# A nanobody against a Muribaculaceae nitroreductase family protein

An arginine stands out on the target, a nitroreductase family protein from Muribaculaceae: it forms the only salt bridge with the starting nanobody. All structures and binding effects here are computed, not measured.

Target: MSLGSKKRRPFTELFYDRDFEHPLSPKNRFGLALEMMRLAPSSTNSQPWRAVVADDTVHFYYKPLSKSSVLDCGIGICHFHETEKYQSHNGKFFKATCPPVSHESWKYLYSYKSNS

Starting binder: QVQLVESGGGPVEAGGSLRLSCAASGRTSSIDIMAWFRQAPGKEREFLSVLAWETGVTSIADSVKGRFTMSRDPAKITVYLQMNGLKPEDTAVYYCAAGAPRGISPSSFGDGLDDWGQGTQVTVSS

Numbering runs sequentially along each chain, without an antibody scheme. The arginine, Arg38, belongs to a mostly helical site. The binder's CDR2 loop faces it and target Pro26, Leu32 and Glu35, while CDR3 reaches target Met36, Leu39, His79 and Tyr86. Each variant is made from the best design so far and compared with it.

## S107R+G110V

True or false: S107R+G110V is predicted to improve binding? Neither Ser107 nor Gly110, both in CDR3, touches the target steadily.

Prediction: True, and both swaps are kept. The pose shifts, with Val110 against target Tyr86 and Arg107 grazing target Glu82. Binder Ile104 moves to target Ile75, Pro106 gains target Cys78, and Ser108 takes over from Pro106 at Tyr86. Added nonpolar contact may help, but neither swap can be credited alone.

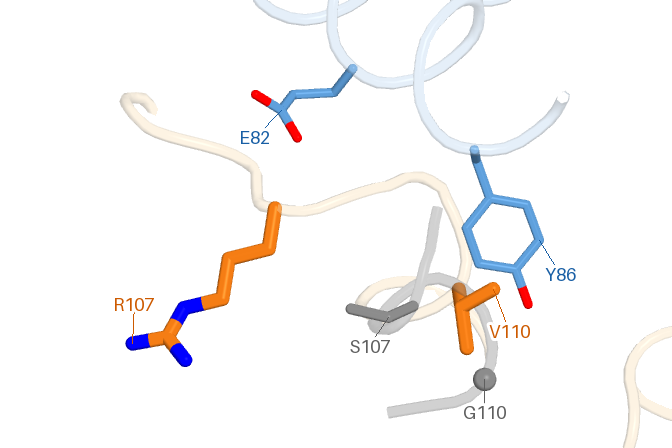
S107R+G110V near target Glu82 and Tyr86, with the old binder laid onto the new pose, old side chains gray, new ones orange and target residues blue. Only one of the repeated predictions is pictured each time, with dashes for its possible hydrogen bonds; the text goes by what most predictions agree on, which may be fewer bonds.

## I104H

Would one expect I104H to weaken binding? Ile104 in CDR3 rests on target Ile75.

Prediction: No, comparable binding is expected, and Ile104 stays. Histidine keeps the contact, suggesting that this spot tolerates a more polar side chain.

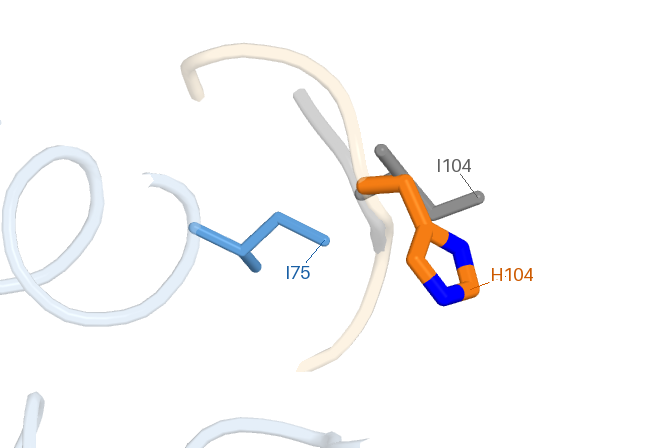
I104H beside target Ile75.

## A52L

Is A52L worth making? Ala52 in CDR2 lies against target Glu35.

Prediction: Probably not; binding is predicted to fall sharply, so Ala52 stays. No reliable pose emerges. Leucine may be too long for the space beside the target helix.

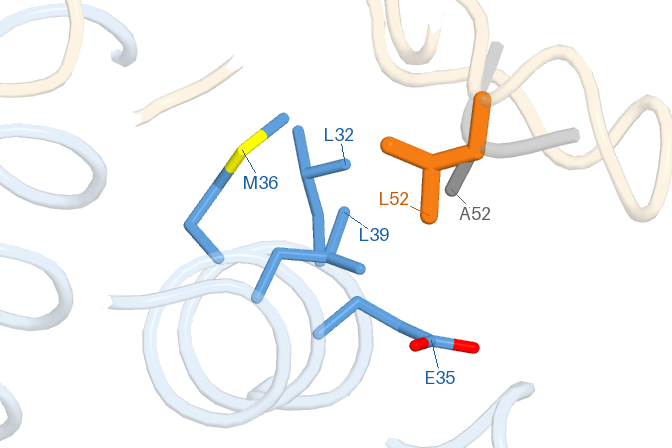
A52L with target Leu32, Glu35, Met36 and Leu39.

## P106Y

How well does the binder bind after P106Y? Pro106 in CDR3 touches target Cys78 and His79.

Prediction: Probably less well, and proline stays. Tyrosine keeps only Cys78, binder Pro101 leaves target Met36, and the backbone of binder Gly103 loses its hydrogen bond to His79. Proline's rigid ring may hold the loop in shape.

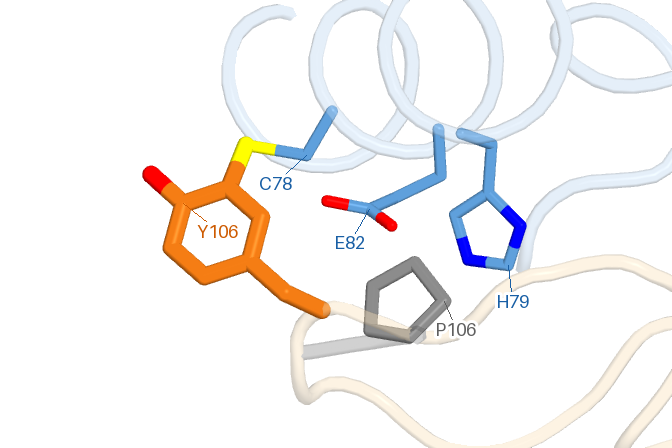
P106Y with target Cys78, His79 and Glu82.

## F109Y

True or false: F109Y should outperform the best design so far? Phe109 in CDR3 nestles against target Met36, Thr83 and Tyr86.

Prediction: False; it is predicted to bind far more weakly and is dropped. Tyrosine touches target Met36 and His79 and hydrogen-bonds to Thr83, but the pose shifts and binder Pro101, Pro106 and Ser108 each lose a contact. Accommodating the hydroxyl seems to cost more than its bond returns.

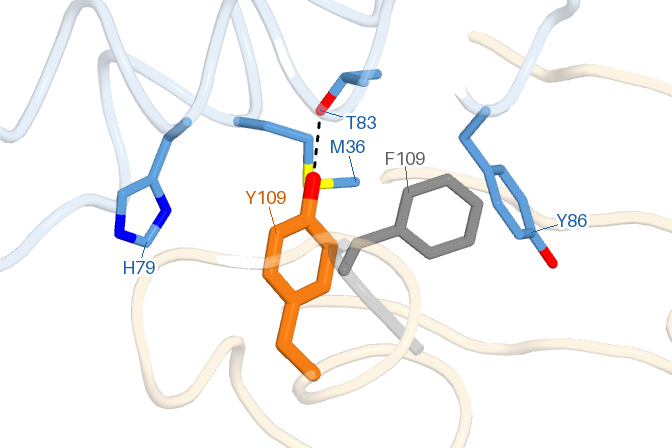
F109Y among target Met36, His79, Thr83 and Tyr86.

## A52V

Would one anticipate weaker binding with A52V? Ala52 offers target Glu35 only a methyl group.

Prediction: No, better binding is anticipated, and Val52 is kept. Valine holds that contact, and binder Val57 now reaches Glu35 too, although binder Thr55 leaves target Pro26 and Pro101 leaves target Met36. Valine plausibly fills a space that leucine overfills.

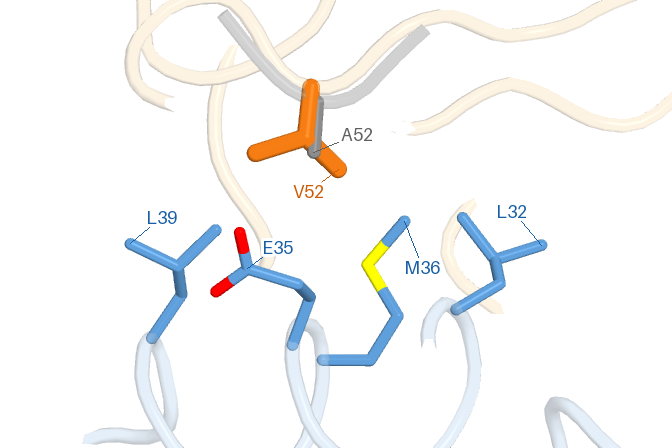
A52V with target Leu32, Glu35, Met36 and Leu39.

## E54I

Is E54I worthwhile? Glu54 in CDR2 forms the salt bridge with target Arg38.

Prediction: Probably not; a large loss of binding is predicted, and Glu54 stays. The binder finds no dependable pose. Isoleucine offers neither charge nor hydrogen bonds, which may leave the arginine without a polar partner.

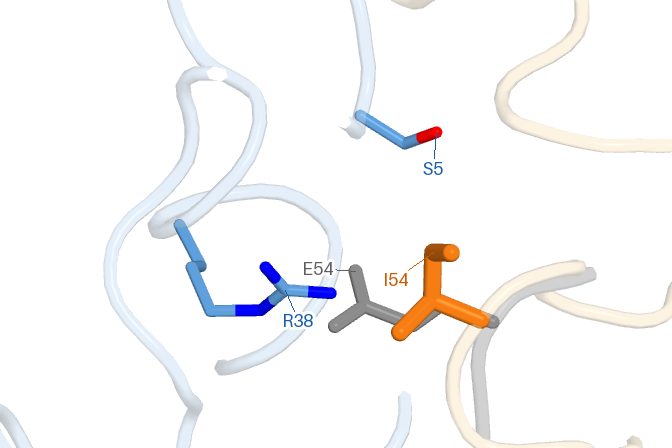
E54I with target Ser5 and Arg38.

## V57I+P101T

How does binding fare after V57I+P101T? Val57 in CDR2 touches target Pro26, Leu32 and Glu35, and Pro101 in CDR3 rests on target Leu39.

Prediction: Probably far worse, so neither swap is kept. Ile57 loses Leu32, and Thr101 only brushes Leu39. Binder Asp32 leaves Leu39, Ile104 leaves target Ile75, and Gly103 loses its bond to target His79. Removing proline may loosen CDR3, though this pair cannot separate the two effects.

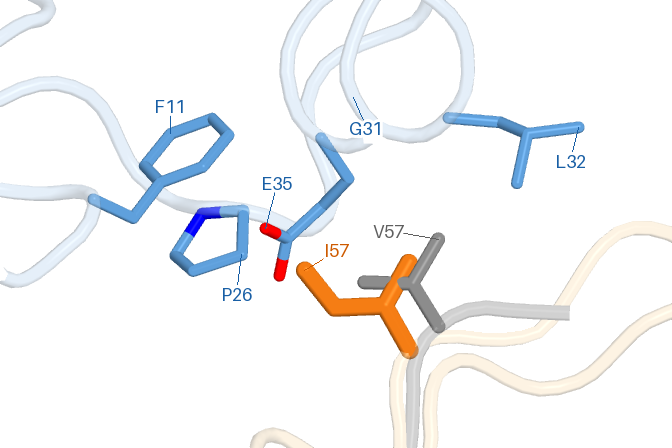
V57I with target Phe11, Pro26, Gly31, Leu32 and Glu35.

## T55H

True or false: T55H is expected to strengthen binding? Thr55 in CDR2 both presses against and hydrogen-bonds to target Glu35.

Prediction: False; much weaker binding is expected, and threonine stays. Histidine keeps a hydrogen bond and reaches target Pro26, but neither it nor binder Val57 fits snugly against Glu35 any longer. The larger ring may spoil a close fit.

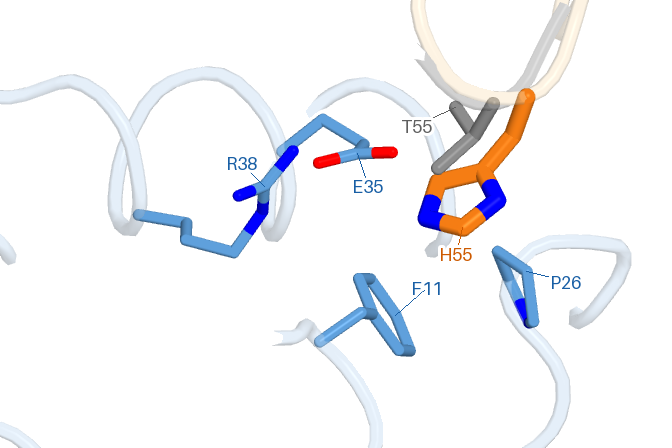
T55H with target Phe11, Pro26, Glu35 and Arg38.

## E54L

Would one expect E54L to bind less well? It replaces Glu54, the charged partner of target Arg38.

Prediction: Yes, far weaker binding is expected, and the swap is dropped. Leucine only skims the arginine. As with isoleucine, a hydrocarbon side chain appears ill-suited to this polar spot.

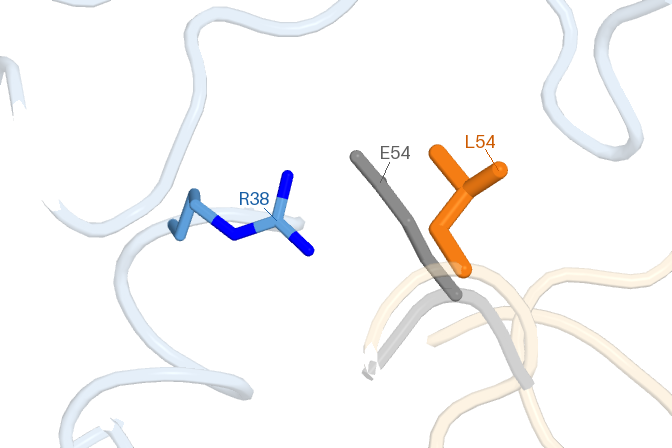
E54L beside target Arg38.

## S29N+S108W

Is S29N+S108W worth adopting? Ser29 in CDR1 grazes target Lys6, and Ser108 in CDR3 sits against target Tyr86.

Prediction: Probably not; binding is predicted to fall, and both serines stay. Asn29 has no stable contact, while Trp108 spreads over target Met36, His79, Glu82 and Thr83. Binder Thr55 regains target Pro26, but Ser59 loses its hydrogen bond to target Gln87, Ile104 leaves target Ile75 and Phe109 leaves Thr83. Tryptophan may crowd its neighbors, though its effect is not isolated.

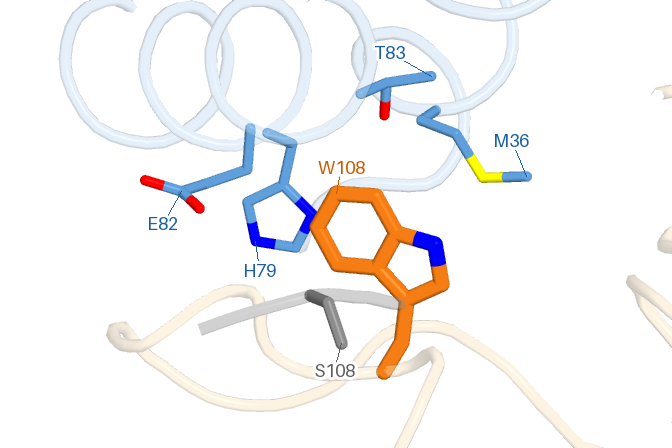
S108W with target Met36, His79, Glu82 and Thr83, the old binder laid onto the new pose.

## R107E+S108G

How well does the binder bind after R107E+S108G? In CDR3, Arg107 lightly touches target Glu82, and Ser108 meets target Tyr86.

Prediction: Probably much less well, so both swaps are dropped. Glu107 only grazes Tyr86, Gly108 has no lasting contact, and binder Pro106 leaves target His79. Repulsion from Glu82, a floppier loop or both could be responsible.

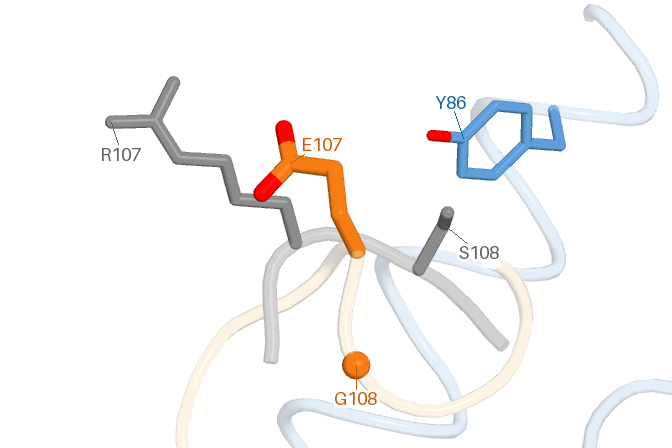
R107E+S108G near target Tyr86, the old binder laid onto the new pose.

## F109M

True or false: F109M is predicted to beat the best design so far? The Phe109 ring spans target Met36, Thr83 and Tyr86.

Prediction: False; it is predicted to underperform, and Phe109 stays. Methionine keeps only Met36, and the pose shifts. Binder Thr55 gains target Pro26 and Ser59 gains target Leu32, but framework Phe47 leaves Tyr86 and Pro106 leaves target His79. A flexible nonpolar chain seems an incomplete substitute for the flat ring.

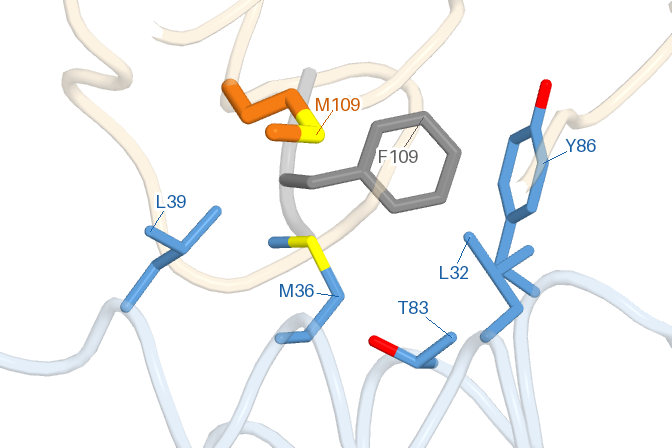
F109M with target Leu32, Met36, Leu39, Thr83 and Tyr86.

## E54S+V57I

Would one anticipate weaker binding from E54S+V57I? In CDR2, Glu54 pairs with target Arg38, and Val57 touches target Pro26, Leu32 and Glu35.

Prediction: No, comparable binding is anticipated, and neither swap is kept. Ser54 hydrogen-bonds to Arg38, while Ile57 touches target Pro26 and Lys27. A neutral polar partner may be enough for the arginine, unless Ile57 is compensating. The result also casts suspicion on P101T in the earlier pair, without proving it responsible.

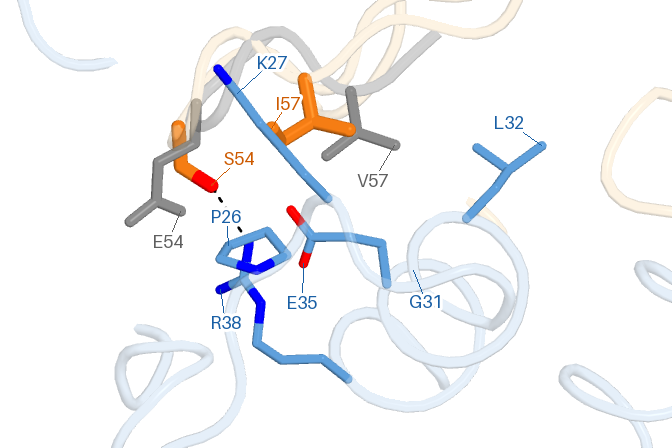
E54S+V57I with target Pro26, Lys27, Gly31, Leu32, Glu35 and Arg38.

## I31T

Is I31T worth making? Ile31 in CDR1 has no steady contact with the target.

Prediction: Probably, yes; a gain in binding is predicted, and Thr31 is kept. It makes no steady contact either, yet binder Thr55 regains target Pro26 and Pro101 regains target Met36. The effect seems indirect, and the contacts do not reveal how it arises.

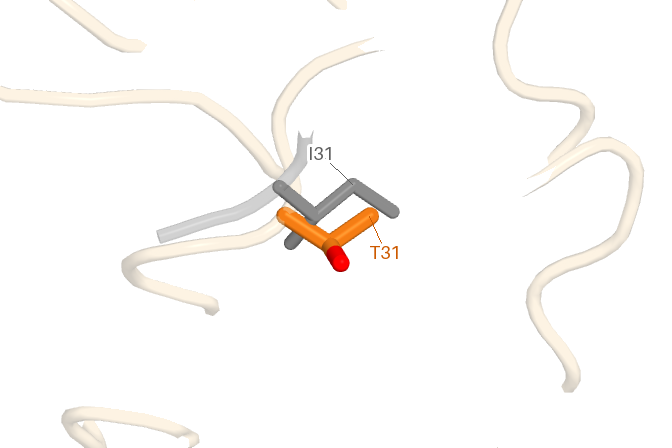
I31T, with no target residue close enough to be drawn.

## F109K

How does binding fare after F109K? Phe109 still lies against target Met36, Thr83 and Tyr86.

Prediction: Probably far worse, and Phe109 stays. Lysine finds no stable contact and the pose shifts, separating binder Ser59, Ile104 and Pro106 from target Gln87, Ile75 and His79, respectively. A charge is likely costly in this largely nonpolar patch.

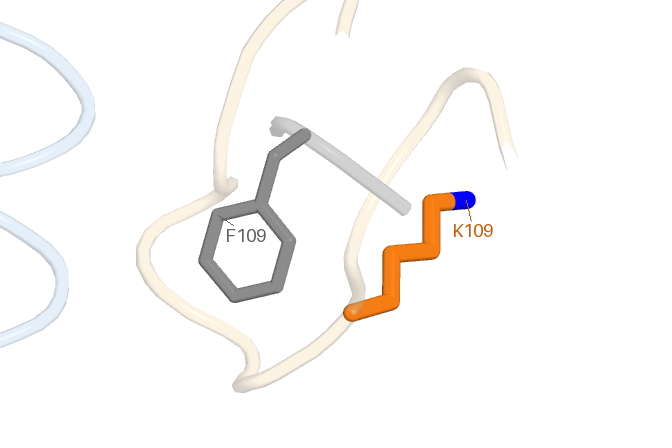
F109K, with the old binder laid onto the new pose and no target residue close enough to be drawn.

## G103R

True or false: G103R should improve binding? Gly103 in CDR3 hydrogen-bonds to target His79 through its backbone.

Prediction: False; the two designs are predicted to tie, and glycine stays. Arginine keeps the bond and adds no other contact, which fits an interaction that needs only the backbone.

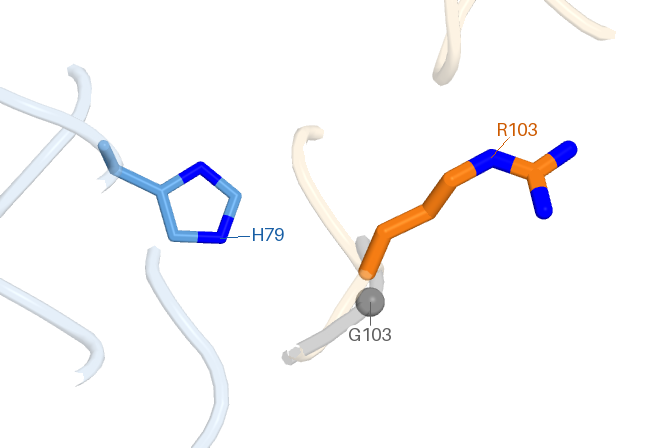
G103R beside target His79.

## The resulting design

The best design overall carries I31T+A52V+S107R+G110V. It is predicted to bind far better than the starting nanobody, and its interface is modelled with confidence.

Final binder: QVQLVESGGGPVEAGGSLRLSCAASGRTSSTDIMAWFRQAPGKEREFLSVLVWETGVTSIADSVKGRFTMSRDPAKITVYLQMNGLKPEDTAVYYCAAGAPRGISPRSFVDGLDDWGQGTQVTVSS

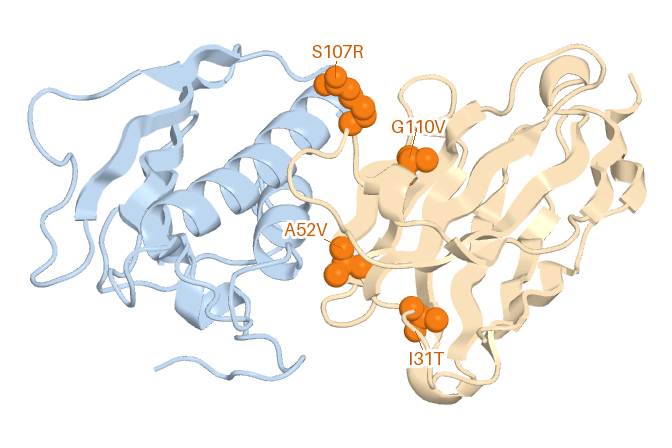
The whole final complex, with the target pale blue, the binder pale orange and side chains that differ from the start as orange spheres.

## What does this target want from a binder?

In CDR2, the predictions favor compact side chains around target Glu35: valine at 52 over alanine or leucine, and threonine at 55 over histidine. Target Arg38 calls for a polar partner at 54, either glutamate or possibly serine, tested only alongside V57I.

In CDR3, they favor Phe109 against target Met36, Thr83 and Tyr86, with Ser108 and Val110 also at Tyr86 and Arg107 near Glu82, though those last three were never tested singly. Pro106 against target Cys78 and His79 is worth preserving, as Pro101 probably is against Met36 and Leu39. Binder positions 103 and 104 each tolerate the replacement tried, and threonine is preferred at 31 despite making no steady contact.

The predictions argue against hydrocarbon side chains facing Arg38, excess bulk at 52, 55 and 106, and a hydroxyl, charge or flexible chain at 109. They also caution against new contacts that come at the expense of neighboring ones.